# Tuning a two-helix minibinder against a cell wall anchor protein

The target is a cell wall anchor protein from Bacteroidota, or possibly one domain of it.

Target sequence: MIKELFEPHISSLIAGLITGFIGWFFGRKKASAEVETNQIENAEKLLDYYRKMVDDLGLRLENSIIRFNAAENTIRELEEKIDRMTDELKKYKQLNGKLE

Starting binder: SPIEEAREVVRELRRRLEIYRAFLELLIALYAALAAQLDAVEAERSPDAEELEERVKRIIARLAHVIDELEDRIDEIEERLEEVEERLE

Predicted starting complex, target first:
Amino acid sequence: MIKELFEPHISSLIAGLITGFIGWFFGRKKASAEVETNQIENAEKLLDYYRKMVDDLGLRLENSIIRFNAAENTIRELEEKIDRMTDELKKYKQLNGKLE
Amino acid sequence: SPIEEAREVVRELRRRLEIYRAFLELLIALYAALAAQLDAVEAERSPDAEELEERVKRIIARLAHVIDELEDRIDEIEERLEEVEERLE
Repeated sequence: MIKELFEPHISSLIAGLITGFIGWFFGRKKASAEVETNQIENAEKLLDYYRKMVDDLGLRLENSIIRFNAAENTIRELEEKIDRMTDELKKYKQLNGKLE
Repeated sequence: SPIEEAREVVRELRRRLEIYRAFLELLIALYAALAAQLDAVEAERSPDAEELEERVKRIIARLAHVIDELEDRIDEIEERLEEVEERLE
């Protein structure tokens, strides 16, 4: 459930980052080697595309952190509850003097 | 019953812990991919990539902190669950 919510977004971003990096990195090398105006413009467009993907990743990561912080509130409540219940169970066992 | 209620909370915490482990795996994979890309960009030493390099570094730093925090929380939750489970047995 939560894995599906995060996995599709993050997996897609990872694939896009790899593809965008390869396109920019090798496209830039080709443009530099050929010294052609349209190849330089293509390399700049690929860099701009990759930069936009990095920015999108940053925003999605911050959204995931927000969701993580919200999940922490629930987990902390459960941890507090289990601590209280553990204390009550200890007192119950001591009062009954039964099993060790 | 108090014991049955405690076991219900344990099961819920373990379910949520699995979600944390899945999230951690995704963050580690993302960190590894970005770190490899940063290494390649830095080896290029291209001035026109300098701003991109800084953006990637910021994301990597953010990931490193979240990964560390998540790892610590997973360990802490697991230790607590193991102690509680022993008492419920």

The site lies mainly along a helical stretch where the hydrophobic target residues Y50, V54, L57, L61, F68, I75, L78 and I82 run between charged neighbors. Both binder helices lie along this strip, and the starting design also touches the target's N-terminal region. All structures and binding changes here are computed predictions, not measurements.

Each step is compared with the baseline, the best design so far. Residues belong to the binder unless labeled as the target's.

## Step 1: V9->W, Y20->W, F23->N

These helix 1 mutations sharply reduce predicted binding. In the baseline, V9 meets target L78, K81 and I82, Y20 hydrogen-bonds to target E72, and F23 lies against target F6, S64 and F68. The variant cannot be placed reliably, so crowding by the tryptophans and loss of hydrophobic surface at 23 are only possible causes.

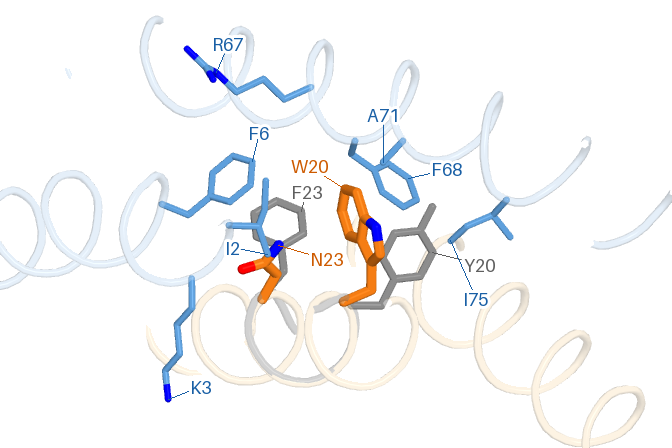
Y20->W and F23->N overlaid on the earlier pose, with old side chains gray, new ones orange, and target residues, including F6, F68 and I75, blue. Here and below, any dashes link polar atoms that lie close in one sampled model; only those that persist from model to model count as bonds in the text.

## Step 2: L52->V, V56->M, I77->F, R87->H

Predicted affinity falls steeply with this helix 2 set. L52 and V56 originally share target V54, I77 touches target I75, and R87 touches target T86. Resizing the hydrophobic side chains may spoil their fit, but no dependable pose emerges to show how.

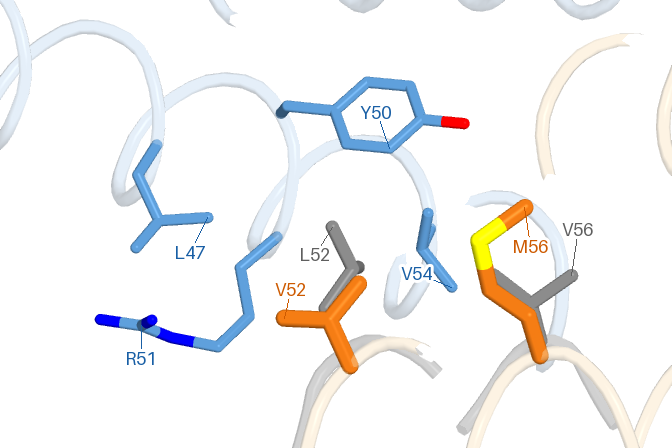
L52->V and V56->M overlaid on the earlier pose, near target Y50 and V54.

## Step 3: A6->L, F23->I

Predicted binding is improved by this helix 1 pair. Where alanine only grazes target I82 and M85, the longer leucine settles against both. I23 keeps the contact with target F68 and trades target F6 and S64 for R67.

The pose shifts: L13 gains target I75 and I82, while Q37 loses its hydrogen bond to target Y50. Fuller hydrophobic coverage around target I82 may explain the gain, although neither mutation is tested alone. Both enter the baseline.

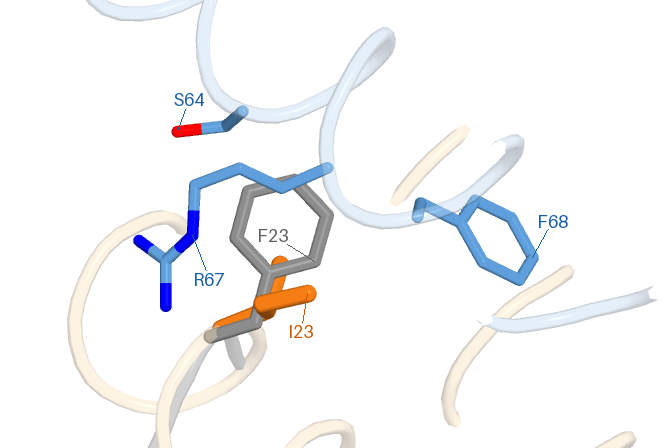
F23->I beside target S64, R67 and F68.

## Step 4: Y20->R, Q37->I

This helix 1 variant is expected to be a weaker binder and is dropped. R20 forms a salt bridge with target E72 but lacks the tyrosine's packing against target F68 and A71. Position 37 moves from target M53 to F21 as the pose shifts, and I23 loses target R67. The new charge pair may not repay the lost packing.

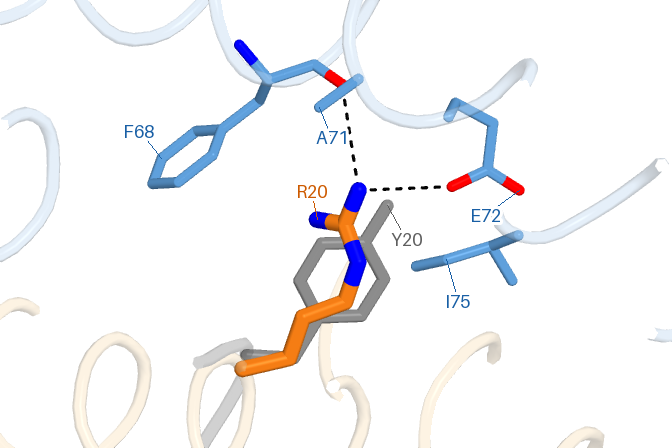
Y20->R among target F68, A71, E72 and I75.

## Step 5: E12->D, Y20->W, A36->F, L70->I

The calculation strongly disfavors this combination. In the baseline, E12 touches target L78, A36 touches target I22, and Y20 and L70 meet target F68 from different helices. The larger aromatic rings may be hard to accommodate, but the variant's placement is too uncertain to tell.

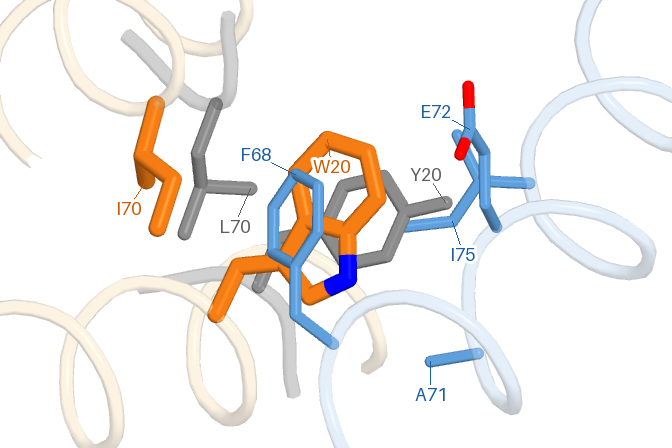
Y20->W and L70->I near target F68, E72 and I75.

## Step 6: L26->E, A40->K, I59->L, R87->A

Predicted affinity rises, and all four mutations are carried forward. On helix 1, L26 scarcely reaches target S64 and R67, whereas glutamate hydrogen-bonds to the serine and forms a salt bridge with the arginine. A carboxylate suits this polar edge of the strip. K40 retains alanine's contact with target Y50.

On helix 2, L59 rests against target G58, where the absence of a side chain leaves room. A87 removes a positive charge from beside target K90, plausibly easing repulsion. The individual contributions cannot be separated.

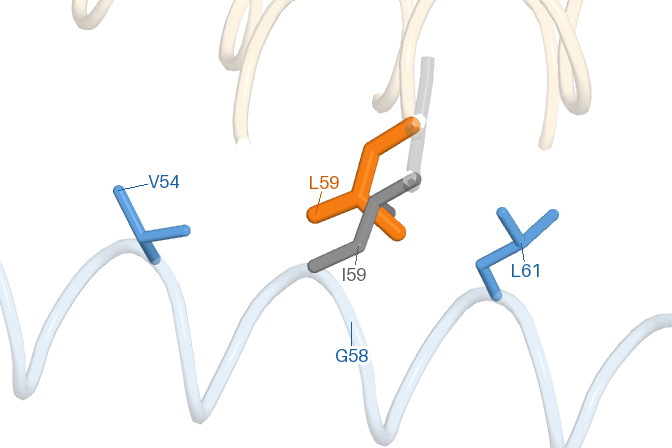
I59->L beside target V54, G58 and L61.

## Step 7: E5->V, Y20->W, E69->A

Predicted binding is greatly reduced. On helix 1, V5 gains packing against target M85, and W20 still covers target F68, E72 and I75, but tyrosine's hydrogen bonds vanish. On helix 2, A69 lets go of target F68, R73 loses its salt bridge to target E72, and I77 loses target I75. Tryptophan at 20 again accompanies a large drop, suggesting that its bulk disturbs this region.

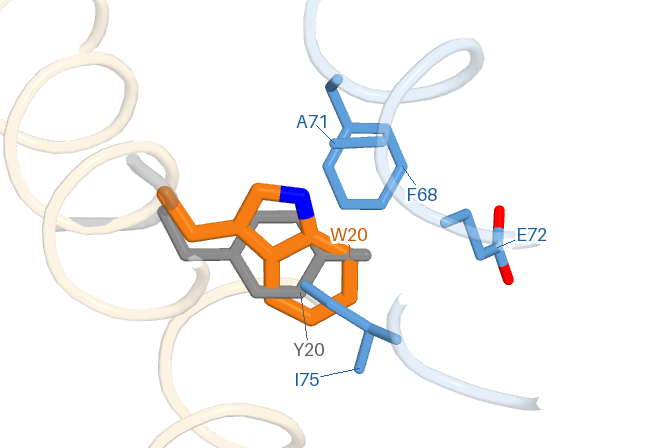
Y20->W against target F68, A71, E72 and I75.

## Step 8: L13->P, V66->M, E69->Y

A much weaker binder is expected. P13 keeps target L78 and I82 but loses target I75. On helix 2, M66 keeps target I65 and loses target F68, which position 69 still touches. Proline lacks the amide hydrogen needed for helical hydrogen bonding, so distortion of helix 1 is a plausible cause.

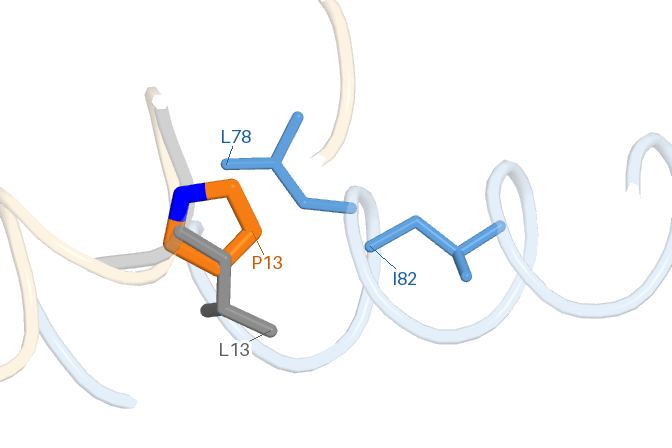
L13->P near target L78 and I82.

## Step 9: K40->I, L59->K, L70->A

Predicted binding is essentially unchanged, so the baseline stands. Position 40 still meets target Y50, and even alanine at 70 reaches target F68. K59 adds target V54 and L61 to the contact with target G58, probably through its long hydrocarbon stem. Losses elsewhere, including V41 against target Y50, may offset that gain.

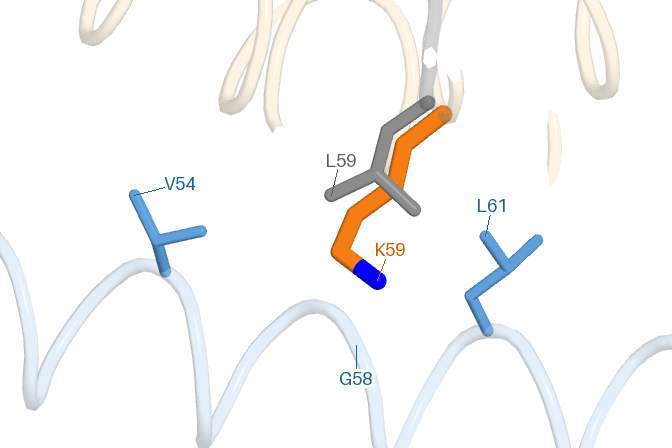
L59->K beside target V54, G58 and L61.

## Step 10: V9->P, E12->R, Y20->L

With these helix 1 mutations, predicted affinity falls sharply. P9 keeps target K81 and I82 and adds M85, while R12 keeps target L78. L20 holds target F68 and I75 but cannot hydrogen-bond to target E72. Either that loss or a proline within the helix could be responsible, as could the charge reversal at 12.

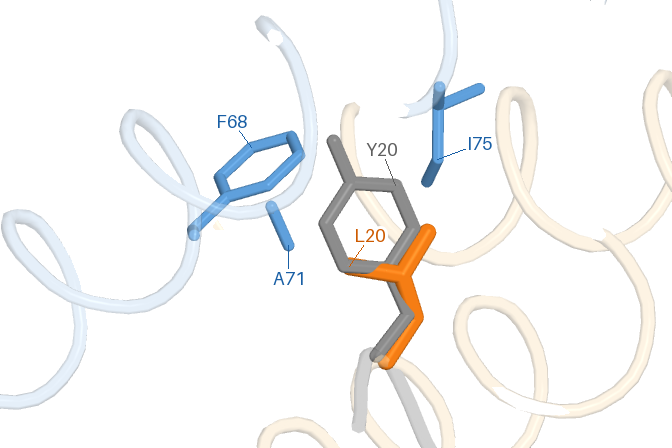
Y20->L near target F68, A71 and I75.

## Step 11: E12->Q, R16->A

The calculation is indifferent to this helix 1 pair, which is not kept. Glutamine touches target L78 as glutamate does, and A16 retains target I75 while giving up target T74. Neither charge appears essential, at least when both are removed together.

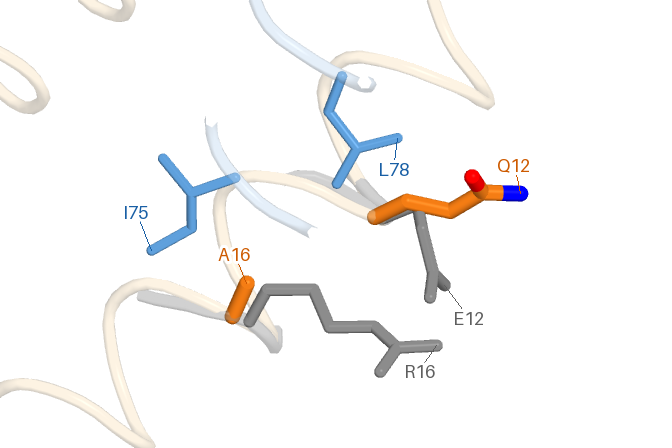
R16->A and E12->Q beside target I75 and L78.

## Step 12: Y20->L, Q37->I, L70->V

This set is favored by the calculation and becomes the baseline. On helix 1, Q37 only brushes target Y50, M53 and V54, whereas isoleucine packs against all three, matching a nonpolar side chain to a largely nonpolar patch. L20 gives up the hydrogen bonds to target E72 but keeps target F68 and I75. V70, on helix 2, also stays against target F68.

Tyrosine's hydrogen bonds are thus dispensable here, which shifts suspicion in step 10 toward the other mutations, especially proline. Q37->I also appears in the disfavored step 4, where it meets target F21 instead: the same mutation can find different partners in a different background.

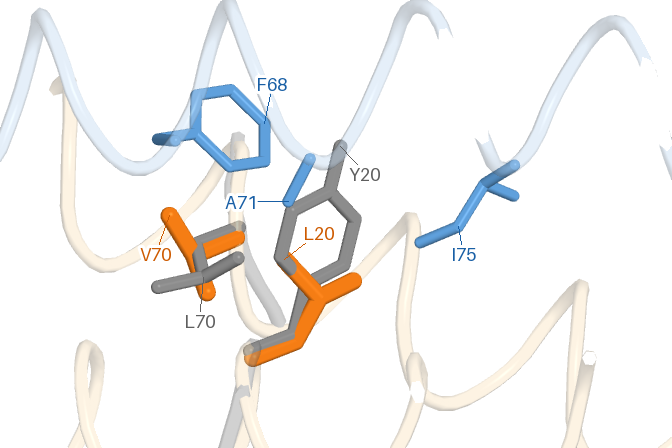
Y20->L and L70->V around target F68, A71 and I75.

## Step 13: P2->L, E44->I, L63->T

Predicted affinity holds level, and the baseline stays. Three marginal contacts become closer: L2 with target M85, E88 and L89, I44 with target L47 and Y50, and T63 with target L61. The first two lie at opposite ends of helix 1, the third on helix 2. The contacts do not explain why this extra packing brings no gain.

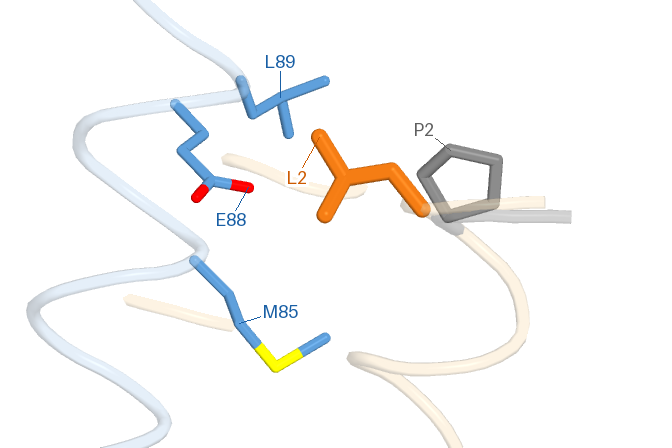
P2->L beside target M85, E88 and L89.

## Step 14: P2->L, E12->Q, E69->A

The variant is expected to bind about as well as the baseline and is set aside. L2 again reaches target M85, E88 and L89, Q12 keeps target L78, and A69 loses target F68. Tolerance of E69->A here makes it a less likely cause of the drop in step 7.

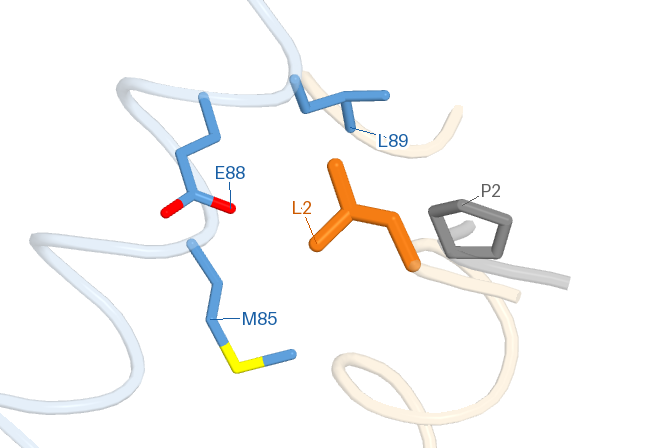
P2->L with target M85, E88 and L89.

## Step 15: L63->T, R80->K

These helix 2 mutations leave predicted binding about the same. T63 again sits closer to target L61. K80 preserves arginine's salt bridge to target D83 but loses the one to target E79, so a single charge pair may suffice here.

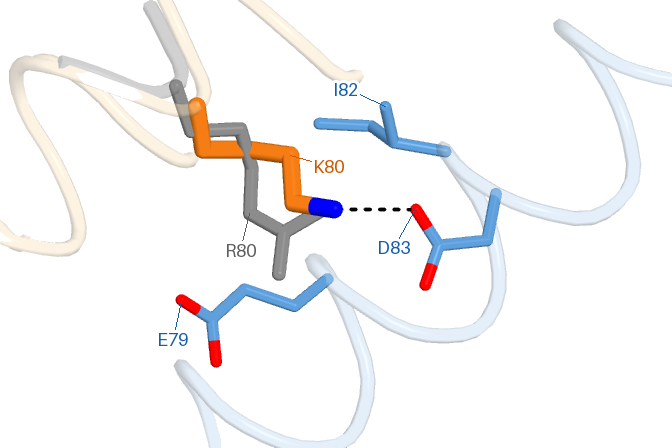
R80->K near target E79, I82 and D83.

## Step 16: R62->K, R80->K

Predicted affinity hardly moves with two lysines on helix 2. K62 maintains the salt bridge to target E62 and adds contact with target L61, while K80 again pairs only with target D83. Positive charge seems to serve here without arginine's particular shape.

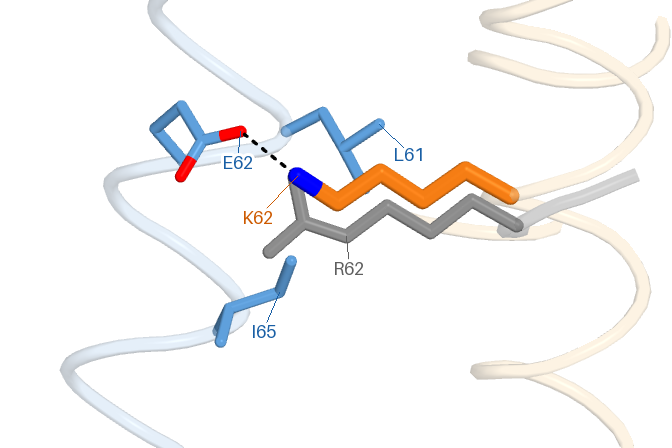
R62->K beside target L61, E62 and I65.

## Step 17: A33->K, I37->L, D48->R, E69->M

The calculation shows no clear preference. On helix 1, L37 covers the same patch as isoleucine, and K33 keeps target L57 but brings positive charge near target R60. On helix 2, R48 exchanges a backbone hydrogen bond with target R51 for a salt bridge with target E44, while M69 only skims target F68. Small gains and losses may cancel.

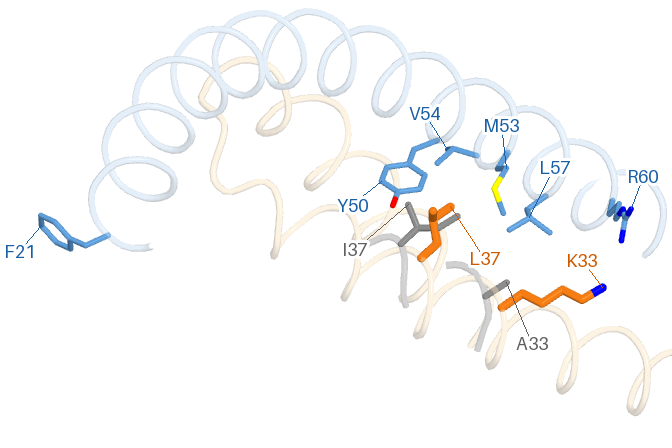
I37->L and A33->K near target Y50, M53, V54, L57 and R60.

## Step 18: V9->S, A33->R, L63->T

Predicted binding is effectively unchanged. The small, polar S9 keeps target I82 but loses target L78 and K81, perhaps offset by a new salt bridge from E5 to target K81. R33 stays against target L57 despite the like charge of target R60, and position 63 remains at the fringe of target L61.

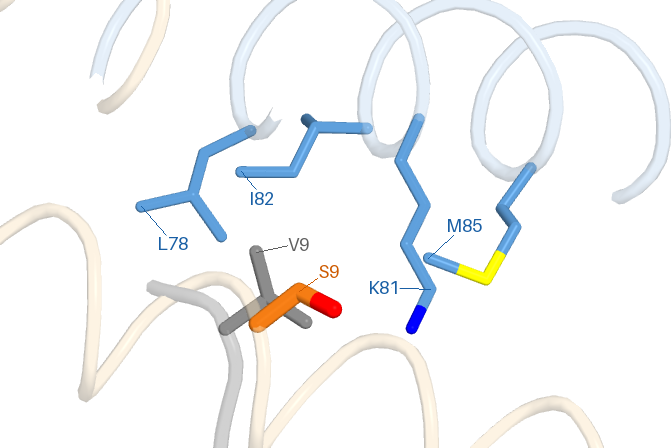
V9->S among target L78, K81, I82 and M85.

## Step 19: L30->I, E69->A

Expected affinity is similar, and the baseline is retained. On helix 1, I30 meets target L57, R60 and L61 just as leucine does, while A69 again releases target F68. E26 trades its bonds with target S64 and R67 for a salt bridge with target R60, suggesting that this edge offers glutamate alternative partners.

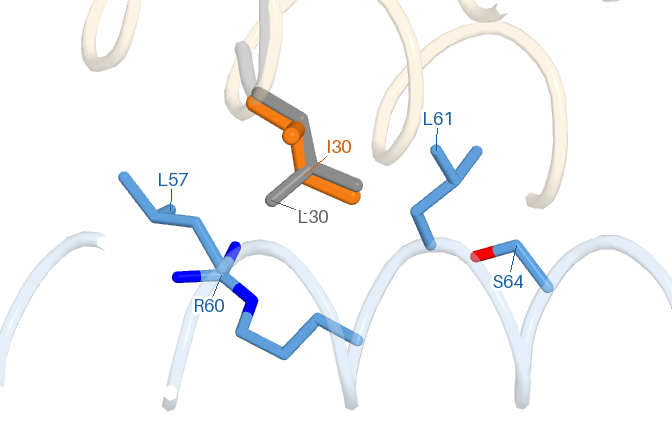
L30->I beside target L57, R60, L61 and S64.

## The resulting design

The best design comes from step 12 and carries A6->L, Y20->L, F23->I, L26->E, Q37->I, A40->K, I59->L, L70->V and R87->A. Its predicted binding is greatly improved over the start, and its interface is modeled with confidence.

Final binder: SPIEELREVVRELRRRLEILRAILEELIALYAALAAILDKVEAERSPDAEELEERVKRLIARLAHVIDEVEDRIDEIEERLEEVEEALE

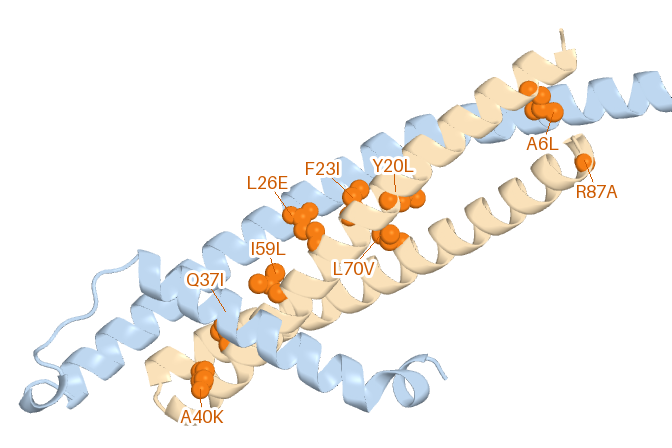
The final complex, with the target pale blue, the binder pale orange, and side chains that differ from the start as orange spheres.

## What this target wants from a binder

The predictions favor a long ridge of medium-sized aliphatic side chains. L6, V9 and L13 cover the target from I75 to M85. L20, I23 and V70 surround target F68, while L30, L34, I37, L52 and V56 cover the target from Y50 to L61. Because the mutations come in groups, the evidence supports this pattern more firmly than any single choice.

Along the edges, the favored designs match charges: E26 faces target R67, and R55, R62, R73 and R80 face target D55, E62, E72, E79 and D83. Lysine serves about equally at 62 and 80. Positions 12, 16, 33, 63 and 69 tolerate some change, and extra packing at 2 and 44 brings no clear predicted benefit.

The predictions argue against proline at 9 or 13, tryptophan at 20, and changing 52, 56, 77 and 87 together as in step 2. They favor intact helices, with compact nonpolar side chains on the target's hydrophobic strip and complementary charges alongside.